Fitting an antibody Fv to an OmpR/PhoB-type domain

A tryptophan on a surface loop marks the site where this antibody Fv meets its target, an OmpR/PhoB-type domain-containing protein from Faecalibacterium. Every structure, gain, loss and neutral effect here is a computational estimate rather than a measurement.

Target sequence: MQAKRLCAHGVQLELDCNRVWVDGREVNLTETEYKILRLLMQNPQRIFPVQTLYELVWNEPYYYVSNGTVMVHIRNLRTKIEEDPQSPRRICTVWGKGYHFANGGEDDHE

Starting Fv: VH: QVQLQETGGGLVQPGASMKLSCKASGFTFTGSEVYWVRQRPGQGLEWVAWISFSLGLTDYNDKVKGRATITRDTSSNTAYLQMSSLTSEDTAVYYCARLLDALDYWGQGTTVTVSS VL: DIVLTQTPLTLPVSPGQRATISCRASQSLDGSPYGGLQWYQQKPGQPPKLLVYWVSNLQSGVPARFSGSGSGTDFTLTIHPVEPEDFATYFCQQSDDDSLTFGGGTKLEIK

Modelled complex:
């Protein structure tokens, strides 16, 4: 049976194992980075608050987690999948709400 | 190389409207947000409005709700702030700033003076 | 809204000395999902410049003589040693789901 992949905005991700391609080039993600990316790509219209994202990916309650733990992993993920991590197009921030993967069908012609 | 530039400031009459622009060069706003932050003469910093470039979600400081509109044009990498019913309390330098992890890129500001 | 109270309002120091600027939040910022507290520098006629984000992380390009610390309601920006270019006004800033507020500022002055 062929492994299923999510494909959006030049990113291809296998649902069942840590294999990811960006614009046709395979990239090496940590397990945590892969789980974050998979969660966001599986739910492209959903904004994940930092607490919710932490709890779903780490499988732990958010209590006593240092500020910025999720943000550090998002930054590291961006360095691997964004063309320019300082101008993210794939992993988007929405202030006060969290993170989401770029919506399909939005204007990405530039 | 990274730059934000505000335009549209100037002298306006009380009760008038204004429209400010914030254009980015050297980076894109796409996956981040733009904040408008103002500073009254000799005073501190106060947020006015923000917009997410990815989704177009917005919010406004209570002091400007109902008379402010923030918008974006993704193709020109530009954000806009329009305010109506201006009073002398709106006299300030208006900055735009990019929010990704913090307000890390700021423009030079554009001054709005509301006088009779 | 969370109120940030900065002390002192004016801080005279000589170059080479240590400057300590305090920011007190009206409620605890512990466990904030959006980074807690930031510090900015502003010189006359210029926009603010980010120095420290998430309490203690230095922004790229900021000299190591700047440091941030704190937890709960009490936060500190420390400059050691103070250099001539550091005389400016410093603002703390916090954010959560529904608010983004700045402290009133601390002016760092010669002597």
């Amino acid at each position: 049976m062929q492994a299923k992949r999510l494909c959006a905005h030049g990113v291809q991700l296998e649902l069942d194992c840590n294999r990811v391609w960006v614009d046709g080039r395979e990239v090496n993600l940590t397990e945590t980075e892969y789980k974050i990316l998979r969660l966001l790509m599986q739910n492209p219209q959903r904004i994940f608050p930092v607490q919710t994202l932490y709890e779903l990916v780490w499988n732990e309650p958010y209590y006593y987690v240092s500020n910025g733990t999720v943000m550090v992993h998002i930054r590291n993920l961006r360095t691997k999948i964004e063309e320019d991590p300082q101008s993210p197009r794939r992993i988007c921030t929405v202030w006060g709400k969290g993170y989401h993967f770029a919506n399909g069908g939005e204007d990405d012609h530039e | 190389q990274v730059q934000l530039q505000e335009t549209g400031g100037g002298l306006v009459q009380p009760g008038a409207s204004m429209k400010l622009s914030c254009k980015a060069s050297g980076f894109t706003f796409t996956g981040s947000e733009v904040y408008w932050v103002r500073q009254r003469p000799g005073q501190g910093l106060e947020w006015v409005a923000w917009i997410s470039f990815s989704l177009g979600l917005t919010d406004y400081n209570d002091k400007v709700k109902g008379r402010a509109t923030i918008t974006r044009d993704t193709s020109s990498n530009t954000a806009y702030l329009q305010m109506s019913s201006l009073t002398s309390e709106d006299t300030a330098v208006y900055y735009c700033a990019r929010l990704l992890d913090a307000l890390d890129y700021w423009g030079q500001g554009t001054t709005v003076t509301v006088s009779s | 809204d969370i109120v940030l109270t900065q002390t002192p309002l004016t801080l005279p120091v000589s170059p080479g000395q240590r400057a300590t600027i305090s920011c007190r939040a009206s409620q605890s910022l512990d466990g904030s999902p959006y980074g807690g507290l930031q510090w900015y520098q502003q010189k006359p006629g210029q926009p603010p410049k980010l120095l420290v984000y998430w309490v203690s992380n230095l922004q790229s390009g900021v000299p190591a003589r700047f440091s941030g610390s704190g937890s709960g309601t009490d936060f500190t920006l420390t400059i050691h040693p103070v250099e001539p270019e550091d005389f400016a006004t410093y603002f703390c800033q916090q954010s959560d789901d529904d608010s983004l507020t700045f402290g009133g500022g601390t002016k760092l002055e010669i002597k």

Binder residues carry H: for the heavy chain or L: for the light chain, and target residues have no prefix. Numbering is sequential along each chain. Each candidate is made from the reference, the best design so far, and its mutations carry forward only if it becomes the new reference.

H:L55 rests against I47 and H100, L:W54 meets M71, and L:L100 grazes W95. Are H:L55->H, L:W54->Y and L:L100->V favourable for binding? They are predicted to be strongly unfavourable. No reliable bound arrangement emerges, so contacts cannot explain the loss.

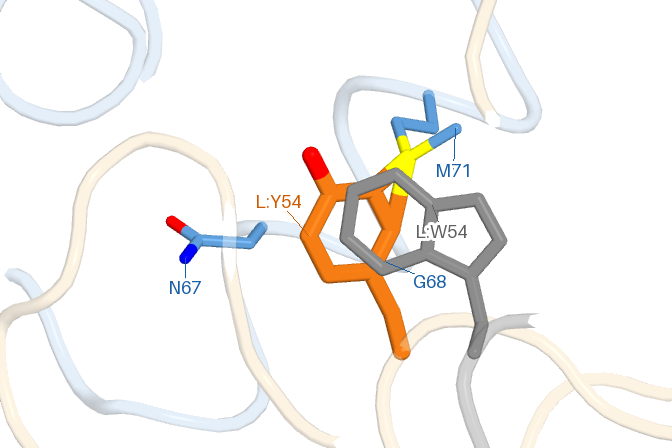
L:W54->Y near N67, G68 and M71, with the old side chain gray, the new one orange and target residues blue. The close-ups each come from a single predicted structure, whose polar contacts are dashed; some don't hold up in repeat predictions, and the text doesn't count them.

L:P33 lies against V50, and framework residue L:Y53 just reaches R75. Do L:P33->F and L:Y53->D raise binding? They don't; predicted binding is flat. The phenylalanine meets Q51 and Y62, and the aspartate forms a salt bridge with R75. H:W50 loses its packing against V94, which may offset these additions.

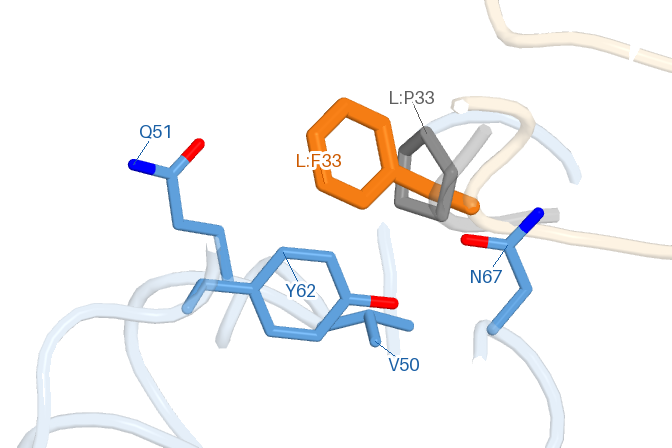
L:P33->F beside V50, Q51 and Y62.

H:G31 makes backbone-to-backbone hydrogen bonds with P88 and T93, H:L99 contacts W95, and L:G36 brushes N67. Where does a candidate with H:G31->Q, H:L99->M and L:G36->R rank? Far below the reference in predicted binding. Its placement is uncertain, but a side chain at H:31 might obstruct the close backbone approach that glycine allows.

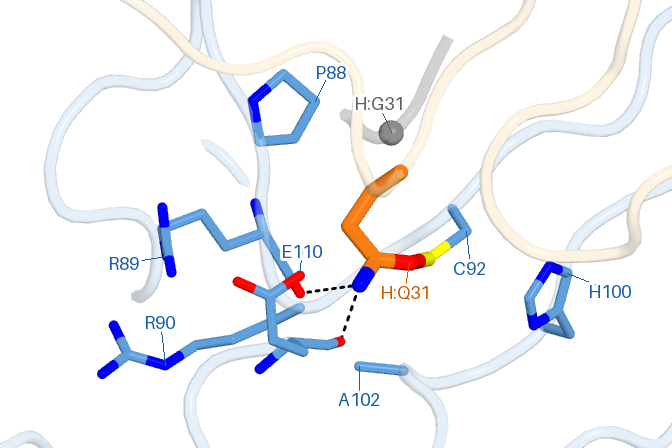
H:G31->Q near P88, R89 and C92.

H:S52 touches V94, H:L55 covers I47 and H100, and L:S99 has no lasting contact. Do H:S52->V, H:L55->F and L:S99->Y help or hurt? They hurt computed binding badly. The complex is poorly defined, possibly because the larger side chains crowd CDR-H2 against the target's strands.

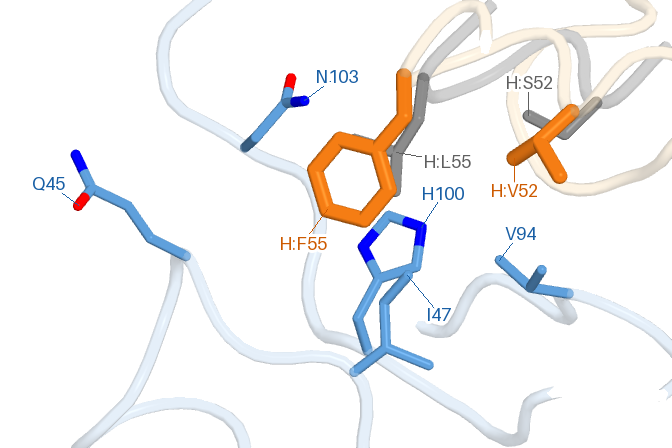
H:L55->F and H:S52->V near I47, V94 and H100.

H:S52 sits on V94, H:L57 lies along K97, and L:G35 skims N67. Do H:S52->I, H:L57->Q and L:G35->H strengthen binding? No, they are predicted to weaken it greatly. Isoleucine keeps V94 and histidine hydrogen-bonds to Y64, but glutamine hardly reaches K97. Neighbouring packing on V94 and C92 disappears, suggesting that bulk at H:52 displaces the surrounding residues.

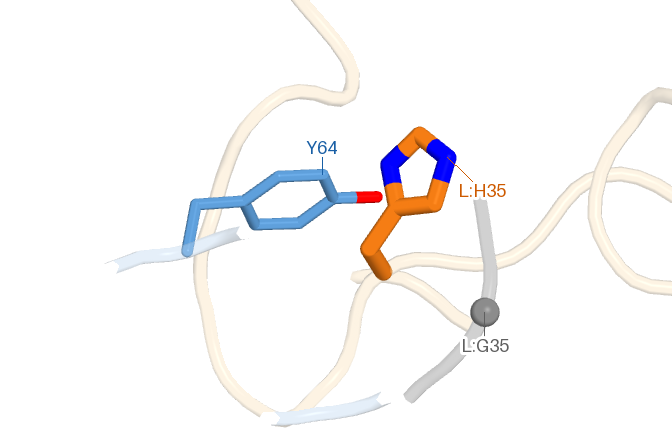
L:G35->H beside Y64, with the old binder laid onto the new pose.

H:T30 leans on R89, next to the backbone bonds from H:G31 to P88 and T93. How does H:T30->I with H:G31->D compare with the reference? Far below it in modelled binding. No dependable structure results, though losing the glycine is again a plausible cause.

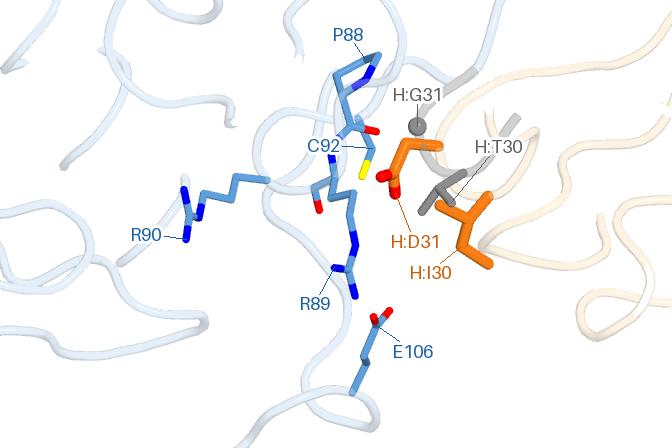
H:G31->D and H:T30->I near P88, R89 and C92.

H:L100 in CDR-H3 presses on P88, while L:G35 grazes N67. Are H:L100->M and L:G35->L favourable or unfavourable? Very unfavourable for predicted binding. Without a trustworthy complex, neither mutation can be singled out.

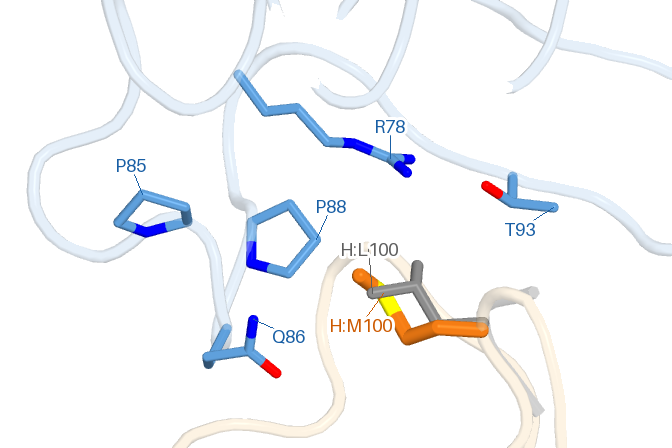
H:L100->M among R78, Q86 and P88.

H:T30 contacts R89, and L:G36 only brushes N67. Do H:T30->Y and L:G36->F raise binding? They are predicted to, and this candidate becomes the reference. The tyrosine spans R89, C92 and A102 and hydrogen-bonds to the N103 backbone, while the phenylalanine meets N67, M71 and W95. Both rings probably cover surface that the small residues leave open, though their contributions cannot be separated.

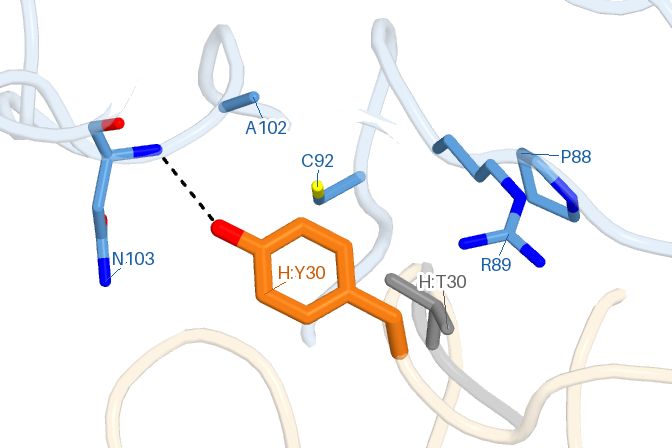
H:T30->Y with R89, C92, A102 and N103.

H:R98 hydrogen-bonds to the Q86 backbone, H:L100 lies against Q86 and P88, and the L:D30 backbone bonds to N67. Where do H:R98->G, H:L100->F and L:D30->N place the design? Far below the reference in expected binding. The arrangement is unresolved, but glycine cannot supply arginine's side-chain bond, and a rigid ring may fit poorly beside P88.

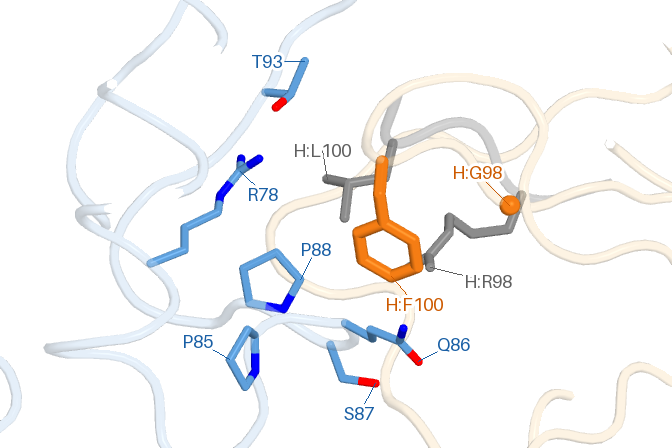
H:L100->F and H:R98->G near R78, Q86 and P88.

H:E33 contacts V94 and W95 and bonds to the W95 backbone, H:S52 touches V94, and H:Y105 now only skims Q86. Are H:E33->S, H:S52->A and H:Y105->R favourable? They are favourable for predicted binding, and all carry into the new reference. Serine just reaches T93, alanine keeps V94, and arginine hydrogen-bonds to S87. Smaller residues may seat better around V94, and removing the glutamate may avoid the cost of burying a charge.

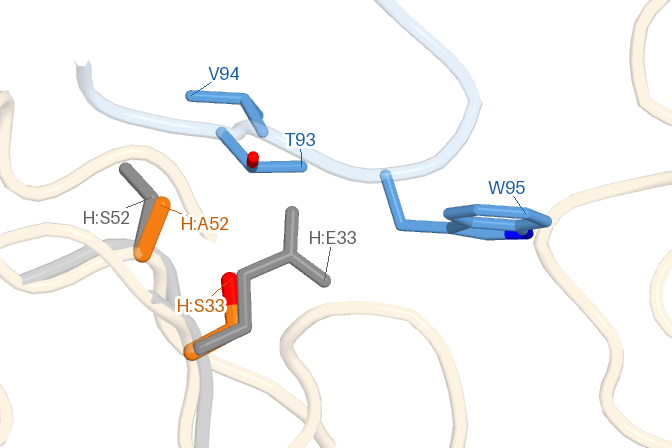
H:E33->S and H:S52->A beside T93, V94 and W95.

H:F27 now rests on S87, and H:A52 on V94. Do H:F27->S and H:A52->W improve binding? They don't; computed binding drops steeply. Serine only grazes D84 and S87, while tryptophan reaches I47, V94 and H100. That wider contact may come at the price of crowding a tight space.

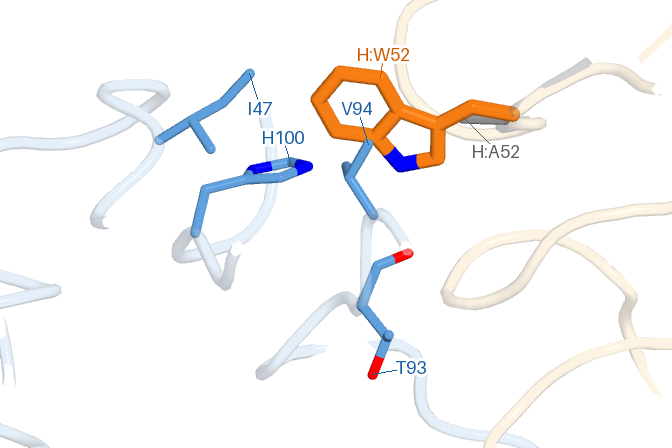
H:A52->W against I47, V94 and H100.

H:F27 meets S87, H:R98 bonds to the Q86 backbone, and L:G31 has no stable target partner. How does a candidate with H:F27->H, H:R98->S and L:G31->F rank? Below the reference in predicted binding. Histidine hydrogen-bonds to S87, but neither other new residue holds the target. Losing the arginine may outweigh gains elsewhere, including a salt bridge from L:D98 to K97.

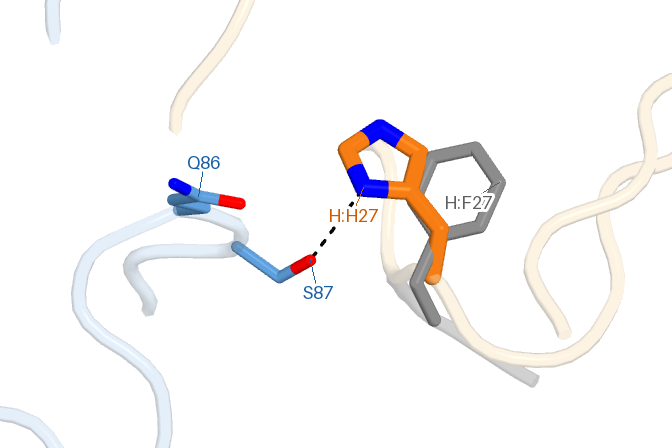
H:F27->H beside Q86 and S87.

H:L57 now lightly touches I47, V94 and K97, and H:L99 sits against W95. Are H:L57->I and H:L99->F favourable or unfavourable? Neither; the predicted effect looks neutral. Isoleucine settles against K97 and phenylalanine keeps W95, while L:F36 loses its packing on N67. These exchanges of one hydrophobic side chain for another seem to balance out.

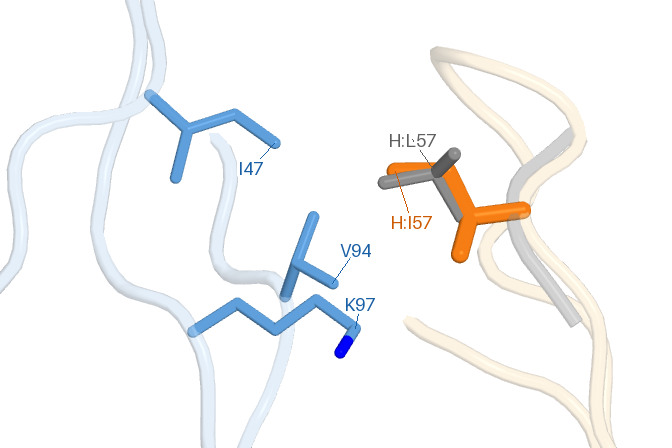
H:L57->I near I47, V94 and K97.

H:F27 touches S87, and H:Y30 covers R89, C92 and A102. L:Y34 contacts V50, W95 and G96 and bonds to the K97 backbone. Do H:F27->L, H:Y30->L and L:Y34->R raise binding? No, modelled binding stays about the same. H:L27 skims S87, H:L30 keeps only R89, and the arginine finds no steady partner. New packing on W95 by L:F36 and L:W54 may compensate, though the contacts do not fully explain this tolerance.

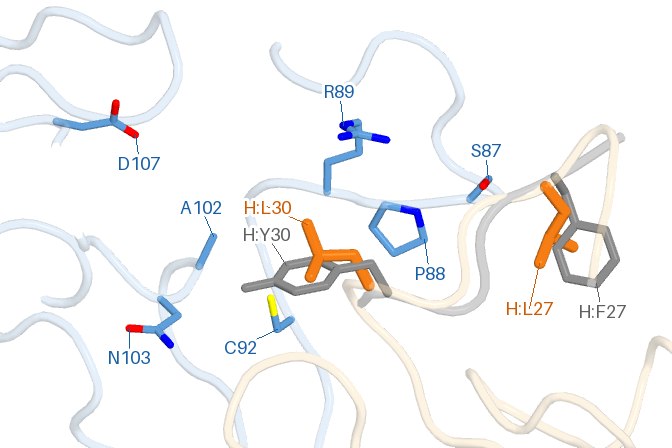
H:Y30->L and H:F27->L near S87, R89 and C92.

H:G31 bonds to P88 and T93, H:L57 brushes I47, V94 and K97, and L:L29 makes no sustained contact. Where do H:G31->D, H:L57->E and L:L29->I leave the design? Far below the reference in predicted binding. As with the earlier replacements of H:G31, no convincing complex forms, which strengthens the suspicion that glycine is needed.

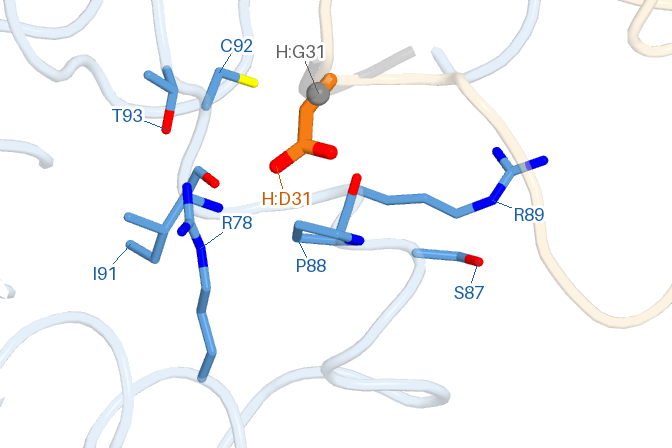
H:G31->D near P88, R89 and T93.

H:Y30 lies across R89, C92 and A102, and H:R98 holds the Q86 backbone. Do H:Y30->H and H:R98->L help or harm binding? The prediction is a large loss. Histidine retains only R89, and leucine grazes Q86 without a hydrogen bond. Since an earlier candidate tolerates similarly reduced contact at H:30, the missing arginine is the likelier cause.

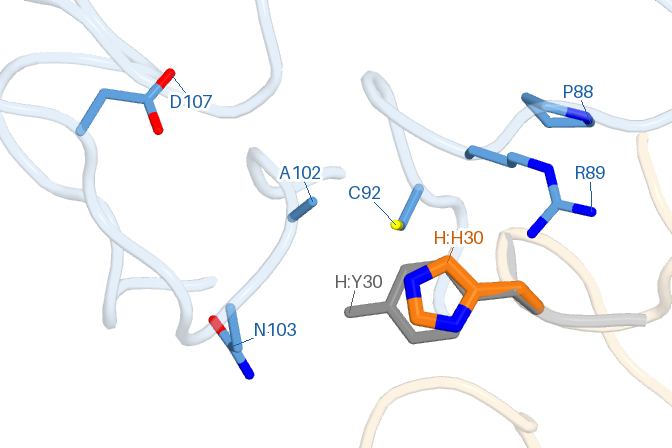
H:Y30->H beside R89, C92 and A102.

H:A52 meets V94, and L:P33 meets V50 and Y62. L:Y34 lies against V50, W95 and G96, bonding to the K97 backbone. Do H:A52->F, L:P33->Y and L:Y34->F increase binding? No, they lower predicted binding sharply. H:F52 contacts T93, V94 and H100, L:Y33 shifts to N67 and G96, and L:F34 touches V50, M71 and W95 without the hydrogen bond. Bulk at H:52 is again suspect, although the CDR-L1 changes may contribute.

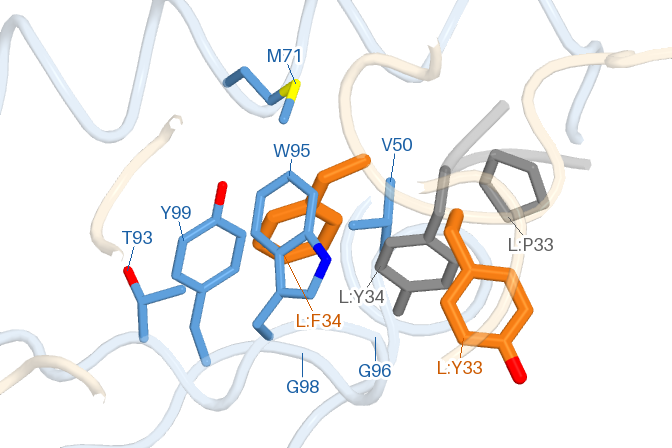
L:Y34->F and L:P33->Y near V50, M71, W95 and G96.

H:W50 just reaches K97, H:L57 skims I47, V94 and K97, and H:L99 contacts W95. How does a candidate with H:W50->I, H:L57->M and H:L99->I rank? Above the reference in predicted binding, so it takes over. Both isoleucines nestle against W95, and methionine lies across I47, V94 and K97. In addition, H:Y35 meets W95, H:S33 bonds to the W95 backbone, and L:D98 forms a salt bridge with K97. Trimming H:50 may let the binder close around the target's tryptophan, while flexible methionine may fill the adjoining surface.

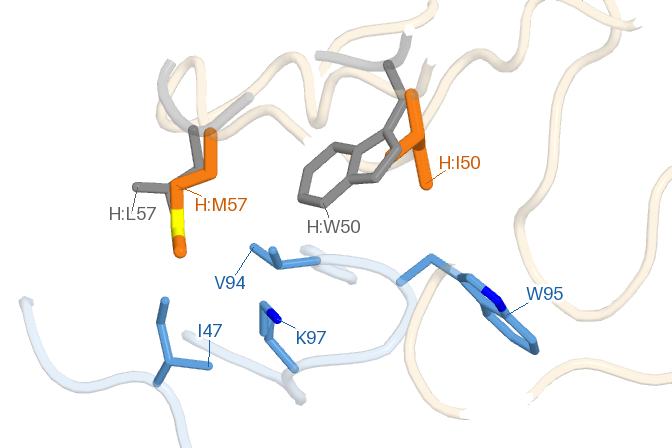
H:L57->M and H:W50->I with I47, V94, W95 and K97.

This candidate is the overall best, with a confidently modelled interface and predicted binding far better than the start. It carries H:T30->Y, H:E33->S, H:W50->I, H:S52->A, H:L57->M, H:L99->I, H:Y105->R and L:G36->F.

Final Fv: VH: QVQLQETGGGLVQPGASMKLSCKASGFTFYGSSVYWVRQRPGQGLEWVAIIAFSLGMTDYNDKVKGRATITRDTSSNTAYLQMSSLTSEDTAVYYCARILDALDRWGQGTTVTVSS VL: DIVLTQTPLTLPVSPGQRATISCRASQSLDGSPYGFLQWYQQKPGQPPKLLVYWVSNLQSGVPARFSGSGSGTDFTLTIHPVEPEDFATYFCQQSDDDSLTFGGGTKLEIK

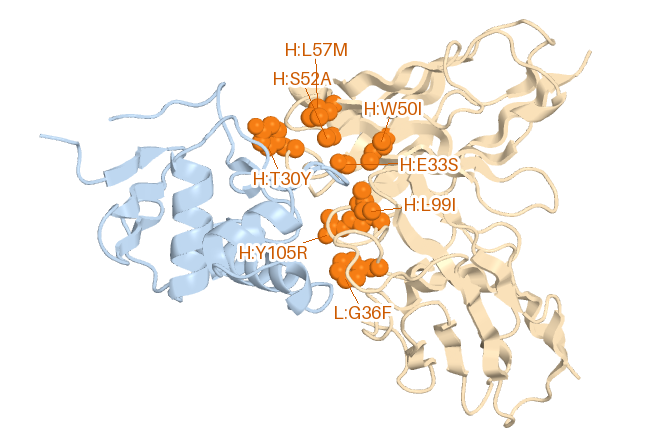
The final complex, with the target pale blue, the binder pale orange and side chains that differ from the start as orange spheres.

Because the mutations come in groups, the preferences of single positions remain inferences. The predictions favour a hydrophobic surround for W95, built from H:I50, H:I99 and H:Y35, with small, polar H:S33 bonding to its backbone. Nonpolar H:L55 and H:M57 suit the patch around I47, V94 and H100. Rings at H:30 and L:36 are favoured for reaching C92 and M71 respectively, although leucine at H:30 appears in a neutral candidate. The polar contacts to keep are H:R98 with the Q86 backbone, and acidic H:D101 and L:D98 opposite R75 and K97.

Where the fit looks close, the predictions favour glycine at H:31 and alanine or serine at H:52. They argue against adding a side chain at H:31, placing a branched or aromatic residue at H:52, or giving up H:R98, and more tentatively against replacing H:L55, H:L100 or L:G35.